The target is the N terminus of a type I restriction enzyme R protein (HSDR_N) from Cytophagia: MAYSDFTMTELSKKFGLKEKKAHLFSLQAITPLPPSESLVRDLEEAALLPILSEKAKSENMIAPILREVWRKSDRQFHFYSGYSFNISEEDKLVGVCDYLFSTEQSIEIRSIVFCVVEAKNRAIEEGIPQAFAEMYAAQIFNLRNDKPTPIIYGCVTNGYDWLFLKLDHQDAYIDLQRYYSGTNELPILLSILKQIADFYMKKD

The starting binder is a nanobody, numbered sequentially along its chain: QLQLVESGGGLVQAGGSLRLSCTASGSDDYMGWFRQGPGKEREFVAYILGPFGNTYYADSVKGRFTISRDNAKNTLYLQMNSLKSEDTAVYYCAAEIKGRKRGAVWGKGTRVTVSS

Predicted complex (target, then binder):
């Protein structure tokens, strides 16, 4: 919908976002994080299922990994899926977001710190503008809820490839390193996702 | 180090206008206003996000308040029109610092009192 209609050019001209590339995570800080037996089982069973739709991919390949992150954060790094996130019609910051993460345990969402965008039928790179639009909208949302949050993280994934993003003010960083959910690579991916959770869960 | 100094607060009758100023010791493109009314928690009023002056307002002030910035003077303004008694608060200038995960740098505040 409207988030998916943005280009990086529009984000730059409309909101002043500045595209940058950087290493977002230190290799020295990456300690592999073993998946739980539950996650391993879920992913093995998913490999035996006919995953023929975007919804099935989300349910069987993406959501189990995000739930593992929630679990490994002592169930404090909550996420909401398929959430209508309508922040500004004037700026076209409206639509349904695939996954939004919050550090607060509330039935009413009051802050968003991490946005996960499904690439669906697009190349991973084509999801980058949508992710930054959602991350920019999260900055506004958090301000309106009295929770100024200058740094918002993001990610674009097709269930196997995971590309991380960071918005710091208008500096829109795209990670130079991709991560993957394959058996040998999953512990690194989980470590990256856990680092994002820990970044927000630590006291200021 | 960014420091923020507010001015322009005072006593005004309901329906009146007041203009607040915030002088910054440095440059930041993400600045705005929060307020804290008697017995209440601090709440968002208005903010400028980015170098092009994109503005966002709390619903309670939209259409009555206008935020603006003079980059040459490093000064942030809040024009407050059609003031109501519920606008009575200490108004704080705030700025978000690059690299900070949460929060803002705050000024000491300026008091606005709206009388009937």
């Amino acid at each position: 919908m409207a988030y998916s209609d943005f280009t990086m050019t529009e984000l730059s001209k409309k909101f002043g976002l500045k595209e940058k590339k950087a290493h977002l995570f230190s290799l020295q800080a990456i300690t592999p994080l073993p998946p739980s037996e539950s996650l391993v089982r879920d992913l093995e069973e998913a490999a035996l299922l006919p995953i023929l739709s975007e919804k099935a991919k989300s349910e069987n390949m993406i959501a189990p990994i995000l739930r593992e992150v929630w679990r490994k954060s002592d169930r404090q790094f909550h996420f909401y899926s398929g959430y209508s996130f309508n922040i500004s019609e004037e700026d076209k910051l409206v639509g349904v977001c695939d996954y939004l993460f919050s550090t607060e345990q509330s039935i009413e969402i009051r802050s968003i710190v991490f946005c996960v965008v499904e690439a669906k039928n697009r190349a991973i790179e084509e999801g980058i503008p949508q992710a930054f639009a959602e991350m920019y909208a999260a900055q506004i949302f958090n301000l309106r809820n009295d929770k100024p949050t200058p740094i918002i993280y993001g990610c674009v994934t097709n269930g196997y490839d995971w590309l991380f993003l960071k918005l710091d003010h208008q500096d829109a960083y795209i990670d130079l390193q991709r991560y993957y959910s394959g058996t040998n690579e999953l512990p690194i991916l989980l470590s990256i996702l856990k680092q994002i959770a820990d970044f927000y869960m630590k006291k200021d | 180090q960014l420091q923020l100094v507010e001015s322009g607060g005072g006593l005004v009758q309901a329906g009146g206008s007041l203009r607040l100023s915030c002088t910054a010791s440095g440059s930041d493109d993400y600045m705005g206003w929060f307020r804290q009314g008697p017995g209440k928690e601090r709440e968002f009023v208005a903010y400028i996000l980015g170098p092009f002056g994109n503005t966002y307002y709390a619903d309670s002030v939209k259409g009555r308040f206008t935020i603006s910035r003079d980059n040459a003077k490093n000064t942030l303004y809040l024009q407050m029109n059609s003031l109501k008694s519920e606008d009575t608060a200490v108004y704080y200038c705030a700025a978000e610092i690059k690299g900070r995960k949460r929060g803002a740098v705050w000024g000491k505040g300026t008091r606005v009192t709206v009388s009937s």

All structures and effects on binding described here come from computation, not from experiment.

What happens with K98R, which replaces a binder lysine that rests against target H169 and forms a salt bridge with D171?

The modelled interface deteriorates, so the starting design remains the parent sequence, the best so far and the basis for the next step. R98 keeps both contacts and adds a hydrogen bond to target Q170, while binder Y30 gains one to Q139. However, binder E96 loses its bond to the target's T149 backbone, suggesting that the larger charged group unsettles its surroundings.

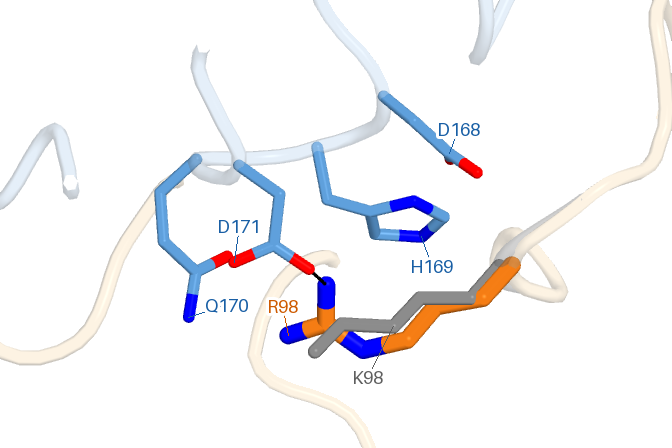
K98R, with the old side chain in gray, the new one in orange, and target D168, H169, Q170 and D171 in blue. Throughout, dashed lines are the polar contacts of just the one model drawn; the text goes by what most predictions agree on, which may be fewer bonds.

Binder R102 lies against target Y200, hydrogen bonds to its backbone and pairs with the charge of D204. What does R102Y do?

Predicted binding is essentially unchanged, and the parent sequence stays. Tyrosine preserves both interactions with Y200 and exchanges the salt bridge for packing against target T149, apparently an even trade.

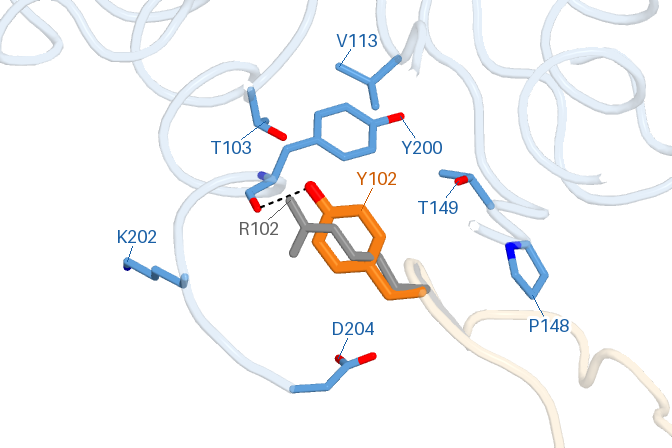
R102Y beside target T149, Y200 and D204.

How does the binder respond to L49F with I97F, given that L49 sits against target Y136 and L143 while I97 only grazes P150 and H169?

The pair is expected to reduce affinity sharply and is dropped. The variant cannot be placed reliably on the target. Rigid aromatic rings may be too bulky here, but neither replacement can be blamed individually.

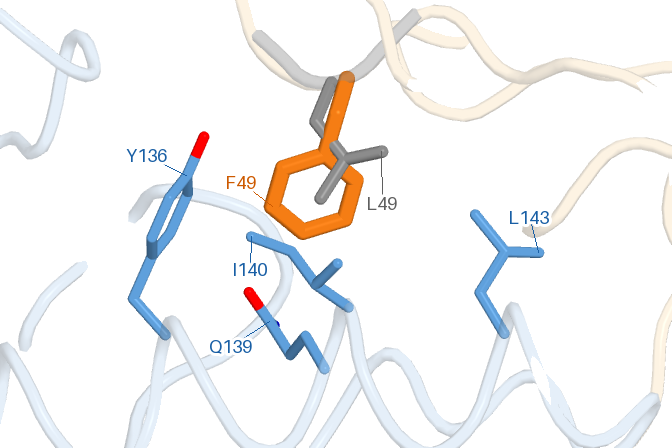
L49F among target Y136, Q139, I140 and L143.

Binder P51 touches target G16. Binder K101 hydrogen bonds to the backbone of target F199 and K202 and forms a salt bridge with D204. What follows from combining P51L and K101D?

This step is predicted to impair binding severely, and neither replacement is kept. No dependable binding geometry emerges. Aspartate would put a negative charge near D204 and could not donate lysine's hydrogen bonds, although losing the proline may matter too.

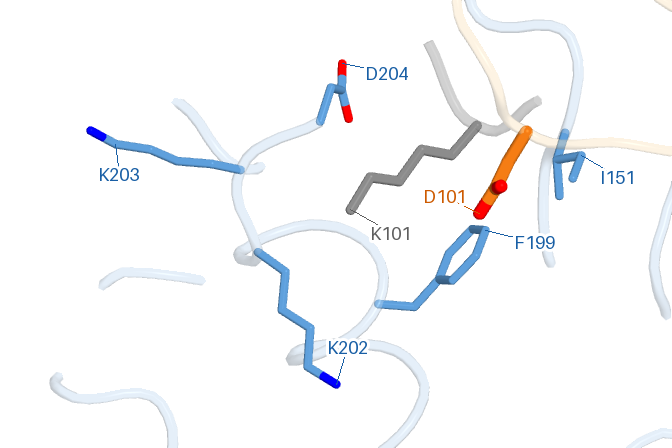
K101D laid onto the parent's pose, near target F199, K202 and D204.

What about K101F alone, where the binder lysine packs against target F199 and D204 in addition to making those polar contacts?

The modelled interface deteriorates greatly, so K101 stays. There is no trustworthy pose to inspect, but a phenyl ring offers neither charge nor hydrogen bond donors. Hydrophobic bulk probably cannot substitute for the lysine's amino group.

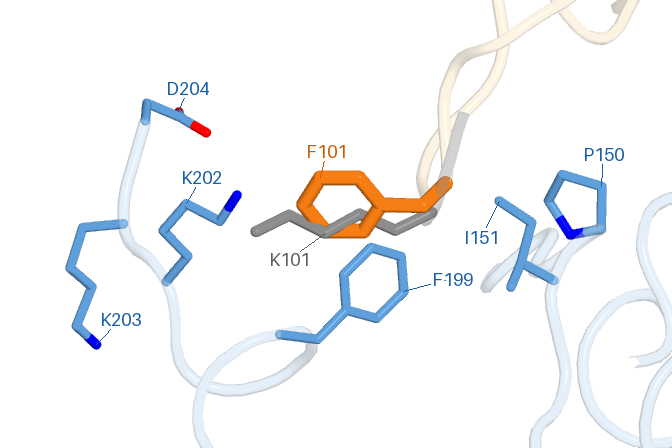
K101F with target I151, F199, K202 and D204.

Binder N54 hydrogen bonds to the backbone of target K14, while binder E96 lies over P148 and P150 and bonds to T149 and H169. How do N54M and E96H fare together?

A large reduction in affinity is expected, and the parent sequence is retained. The variant's placement is uncertain. Methionine lacks asparagine's polar amide, and a histidine ring may fit poorly against the prolines, but this step cannot separate the two effects.

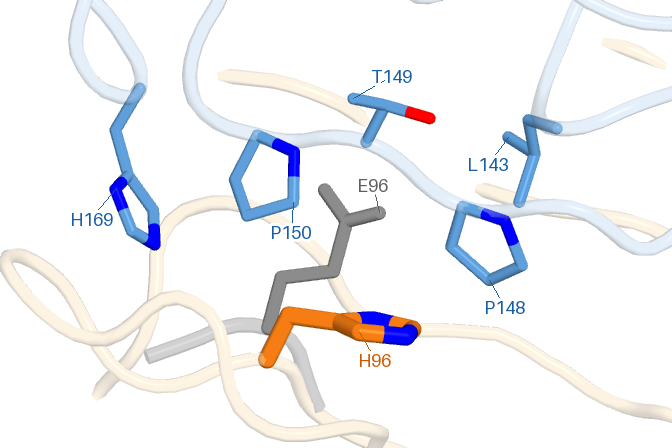
E96H near target P148, T149, P150 and H169.

What is the effect of D28Y with K98V, when binder D28 only brushes target H169 and K98 contacts both H169 and D171?

Together they are predicted to impair binding heavily, and both are discarded. No convincing complex is obtained. A short, uncharged valine cannot maintain the salt bridge to D171, which is a plausible cause, though the new tyrosine could also contribute.

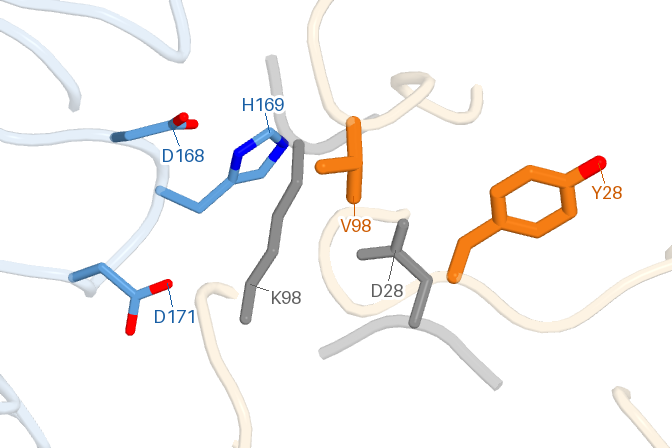
K98V and D28Y with target D168, H169 and D171.

Binder Y30 leans on target H169 and hydrogen bonds to the backbone of H169 and Q170. What comes of Y30S?

Expected affinity stays about level, and the parent sequence keeps its tyrosine. Serine hardly reaches either residue, and binder D29, L49 and E96 lose contacts with target Q170, L143 and P148, respectively. The contacts do not explain why these losses cost so little.

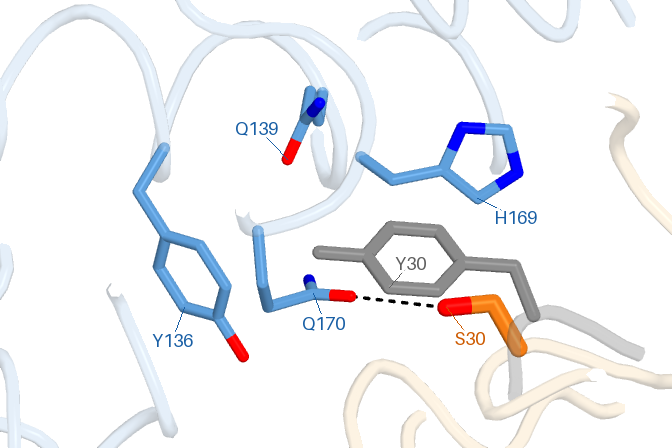
Y30S beside target Y136, Q139, H169 and Q170.

Binder G103 shares a backbone-to-backbone hydrogen bond with target P148. How does G103P affect the complex?

The modelled interface deteriorates drastically, and glycine is retained. The variant has no well-defined pose. Proline lacks a backbone NH and restricts the shape of the chain, so it could both break the hydrogen bond and distort the loop.

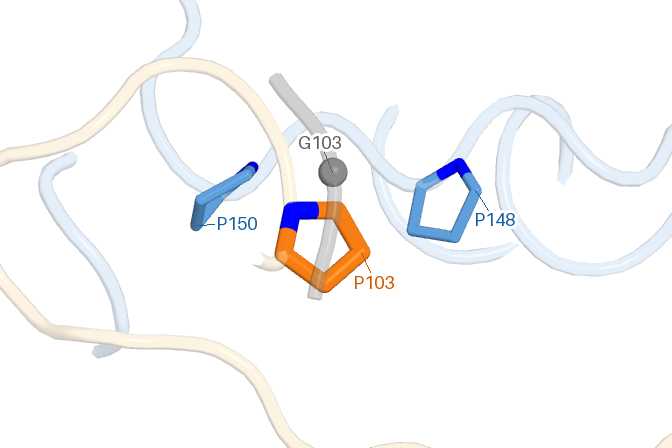
G103P next to target P148 and P150.

And G99L, at a binder glycine whose backbone hydrogen bonds to target D168?

This replacement is expected to reduce affinity greatly and is not adopted. Without a reliable structure the cause is uncertain: there may be no room for leucine, or the loop may need a bend that glycine makes most easily.

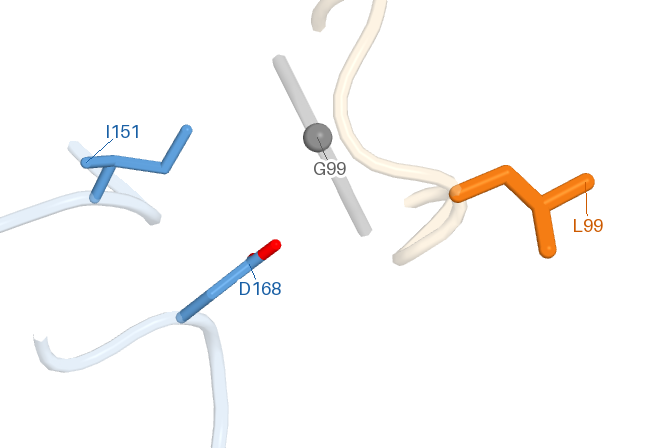
G99L laid onto the parent's pose, beside target I151 and D168.

Binder R100 makes only glancing contact with target P150 and I151. What does R100Q bring?

It is predicted to improve binding, and Q100 enters the parent sequence. Glutamine touches the same residues just as lightly, but binder A104 now settles against target P148. A smaller, neutral residue may help this strongly positive loop seat itself, though its own contacts offer no explanation.

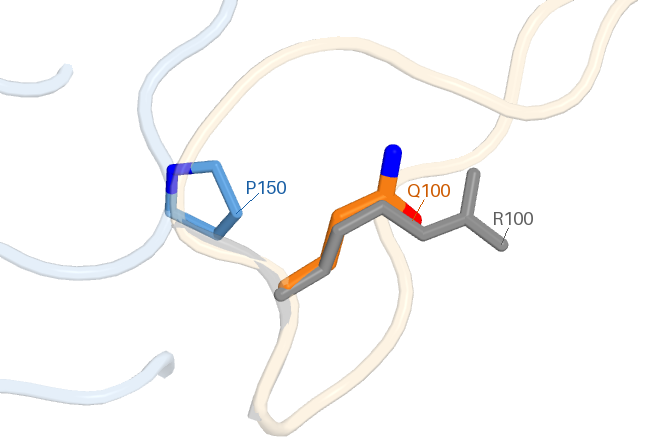
R100Q near target P150.

Binder F52 rests on target K13 and G16, and binder E96 covers P148 and P150 while bonding to T149 and H169. What results from F52L with E96M?

The modelled interface improves, and both replacements are carried forward. L52 lies against target F15 and G16. M96 gives up the T149 bond but keeps the other contacts and reaches target L143. Elsewhere, binder F34 and R42 meet target D146, the latter through a salt bridge, as binder F44 loses its backbone bond there. Methionine plausibly suits a leucine and proline surface better than a charged glutamate does, but the gain belongs to the pair.

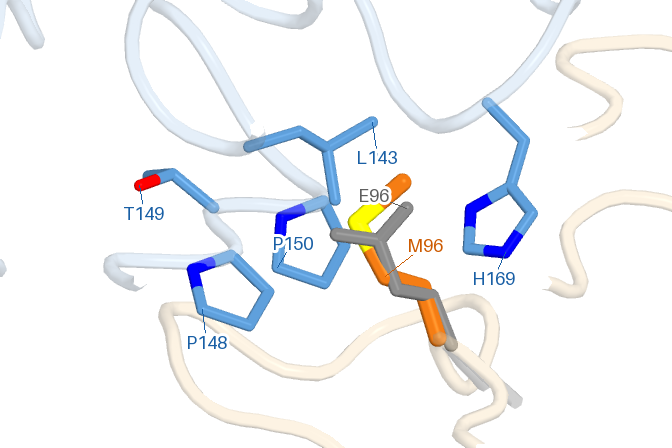
E96M among target L143, P148, T149, P150 and H169.

With binder L52 against target F15 and G16, and K98 still engaging H169 and D171, how does L52Y plus K98Q turn out?

The combination is expected to reduce affinity, so the parent sequence stands. Y52 contacts target K13 and G16, as phenylalanine did. Q98 stays against H169 and adds a backbone hydrogen bond to it, but its link to D171 becomes a hydrogen bond without charge pairing. Either the lost charge or the return of a ring at 52 could be responsible.

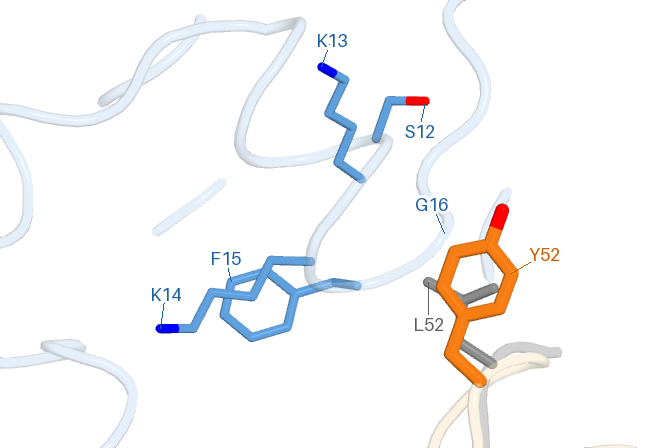
L52Y alongside target K13, K14, F15 and G16.

Binder I97 sits at the very edge of contact with target P150 and H169. What is the outcome of I97V?

The modelled interface is about as good as before, and isoleucine stays. Valine makes the same marginal contacts, so the one carbon removed probably contributes little.

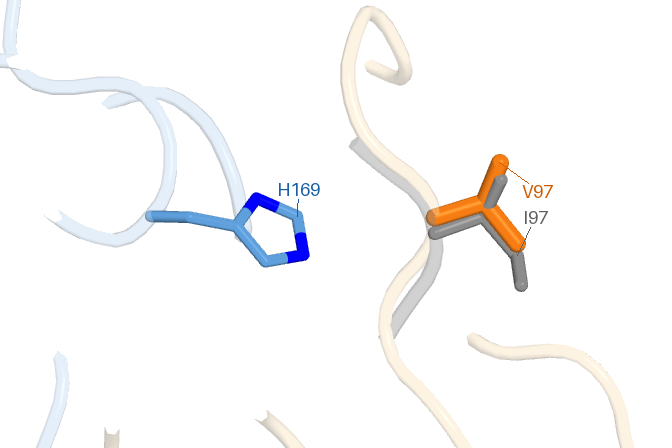
I97V near target H169.

In the current parent sequence, binder P51 touches both target G16 and Q170. What happens with P51Q?

The replacement is predicted to impair binding markedly and is set aside. Q51 forms a backbone hydrogen bond to Q170 but loses both packing contacts, and binder A104 parts from target P148. Proline's compact ring probably supplies a fit and a loop shape that flexible glutamine cannot reproduce.

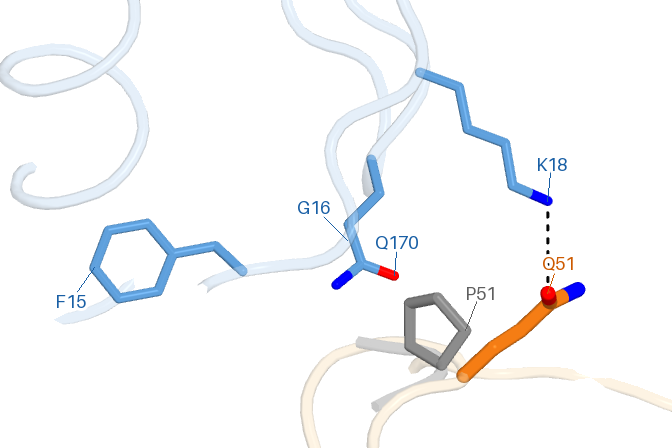
P51Q with target F15, G16, K18 and Q170.

Binder Y56 hydrogen bonds to target D91 and Y136 and packs against D91 and I140. How does Y56W compare?

Little changes in predicted affinity, so the parent sequence keeps Y56. Tryptophan loses both hydrogen bonds but spreads across target S88, D91, L93 and I140. Binder Q100 also gains a backbone bond with target I151, and binder R102 reaches T149. The added contacts seem to offset the missing hydroxyl.

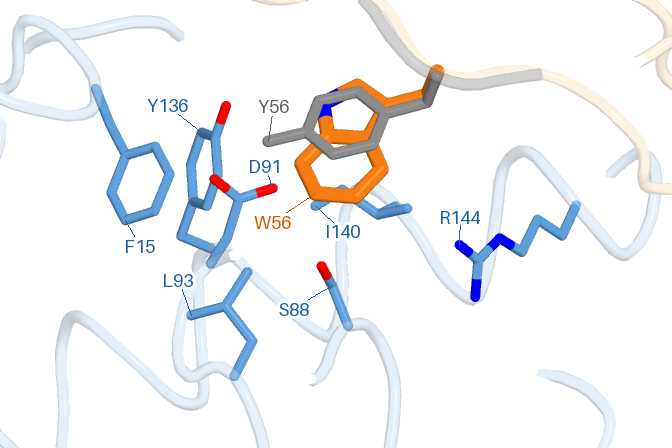
Y56W among target S88, D91, L93, Y136 and I140.

Binder R102 now contacts target Y200 through packing and a hydrogen bond to its backbone. What does R102Y do in this parent sequence?

Here it is expected to enhance affinity, and it is adopted. Y102 holds both Y200 interactions and adds packing against target T149, just as in the earlier, neutral step. The likely difference is that arginine no longer has a salt bridge with target D204 to give up, so the same replacement becomes a net gain.

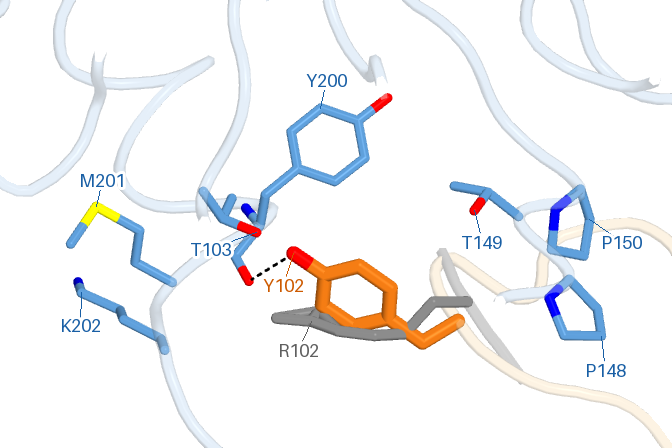
R102Y with target P148, T149, P150 and Y200.

What follows from Y56V, where the binder tyrosine bonds to target D91 and Y136 and now lies against Y136 and I140?

The modelled interface deteriorates, and tyrosine remains. Valine touches target I140 and R144 but makes neither hydrogen bond. Binder F34 and R42 also lose their contacts with target D146, including the salt bridge, while a few others form, such as binder F44's backbone bond to D146. Unlike tryptophan, valine is probably too small to repay the lost bonds through packing.

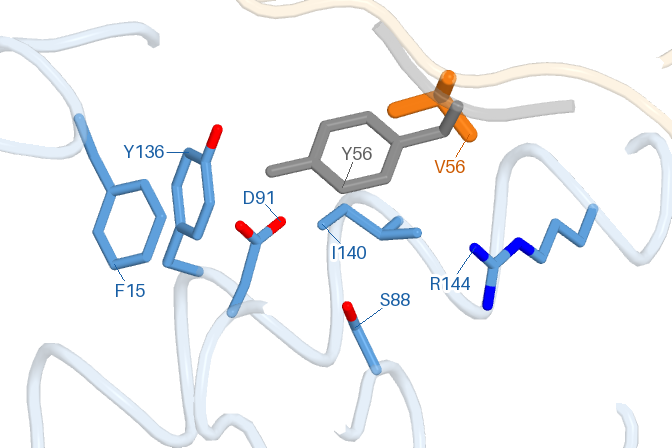
Y56V beside target D91, Y136, I140 and R144.

The best design overall carries F52L, E96M, R100Q and R102Y, and is predicted to bind far better than the starting nanobody: QLQLVESGGGLVQAGGSLRLSCTASGSDDYMGWFRQGPGKEREFVAYILGPLGNTYYADSVKGRFTISRDNAKNTLYLQMNSLKSEDTAVYYCAAMIKGQKYGAVWGKGTRVTVSS

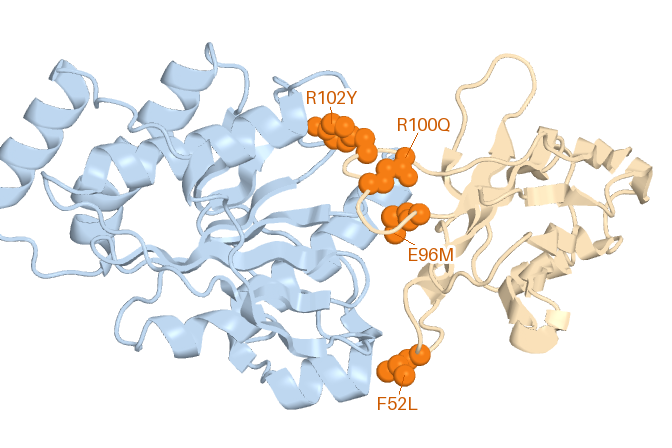
The whole final complex, with the target in pale blue, the binder in pale orange and side chains that differ from the start as orange spheres.

Against this target, the predictions favor a binder whose loop from 96 to 104 combines packing, charge pairs and backbone hydrogen bonds. Lysines at 98 and 101 meet target D171 and D204, and even arginine is a poorer choice at 98. Glycines at 99 and 103 let the backbone bond to target D168 and P148. Glutamine is preferred to arginine at 100, and tyrosine at 102 suits target T149 and Y200 once the other replacements are present. Methionine at 96 covers target L143, P148 and P150, though its benefit is seen only together with leucine at 52, which lies against target F15 and G16.

Outside that loop, the predictions favor proline at binder position 51 and a large aromatic residue at 56, facing target D91 and I140. Binder positions 30 and 97 tolerate the smaller side chains tried, without gain. The changes to avoid are removing the charge at 101, replacing the two glycines with bulky or rigid residues, giving up P51 and shrinking Y56. Phenylalanines at 49 and 97, and methionine at 54 with histidine at 96, are also disfavored, but the evidence covers them only as pairs.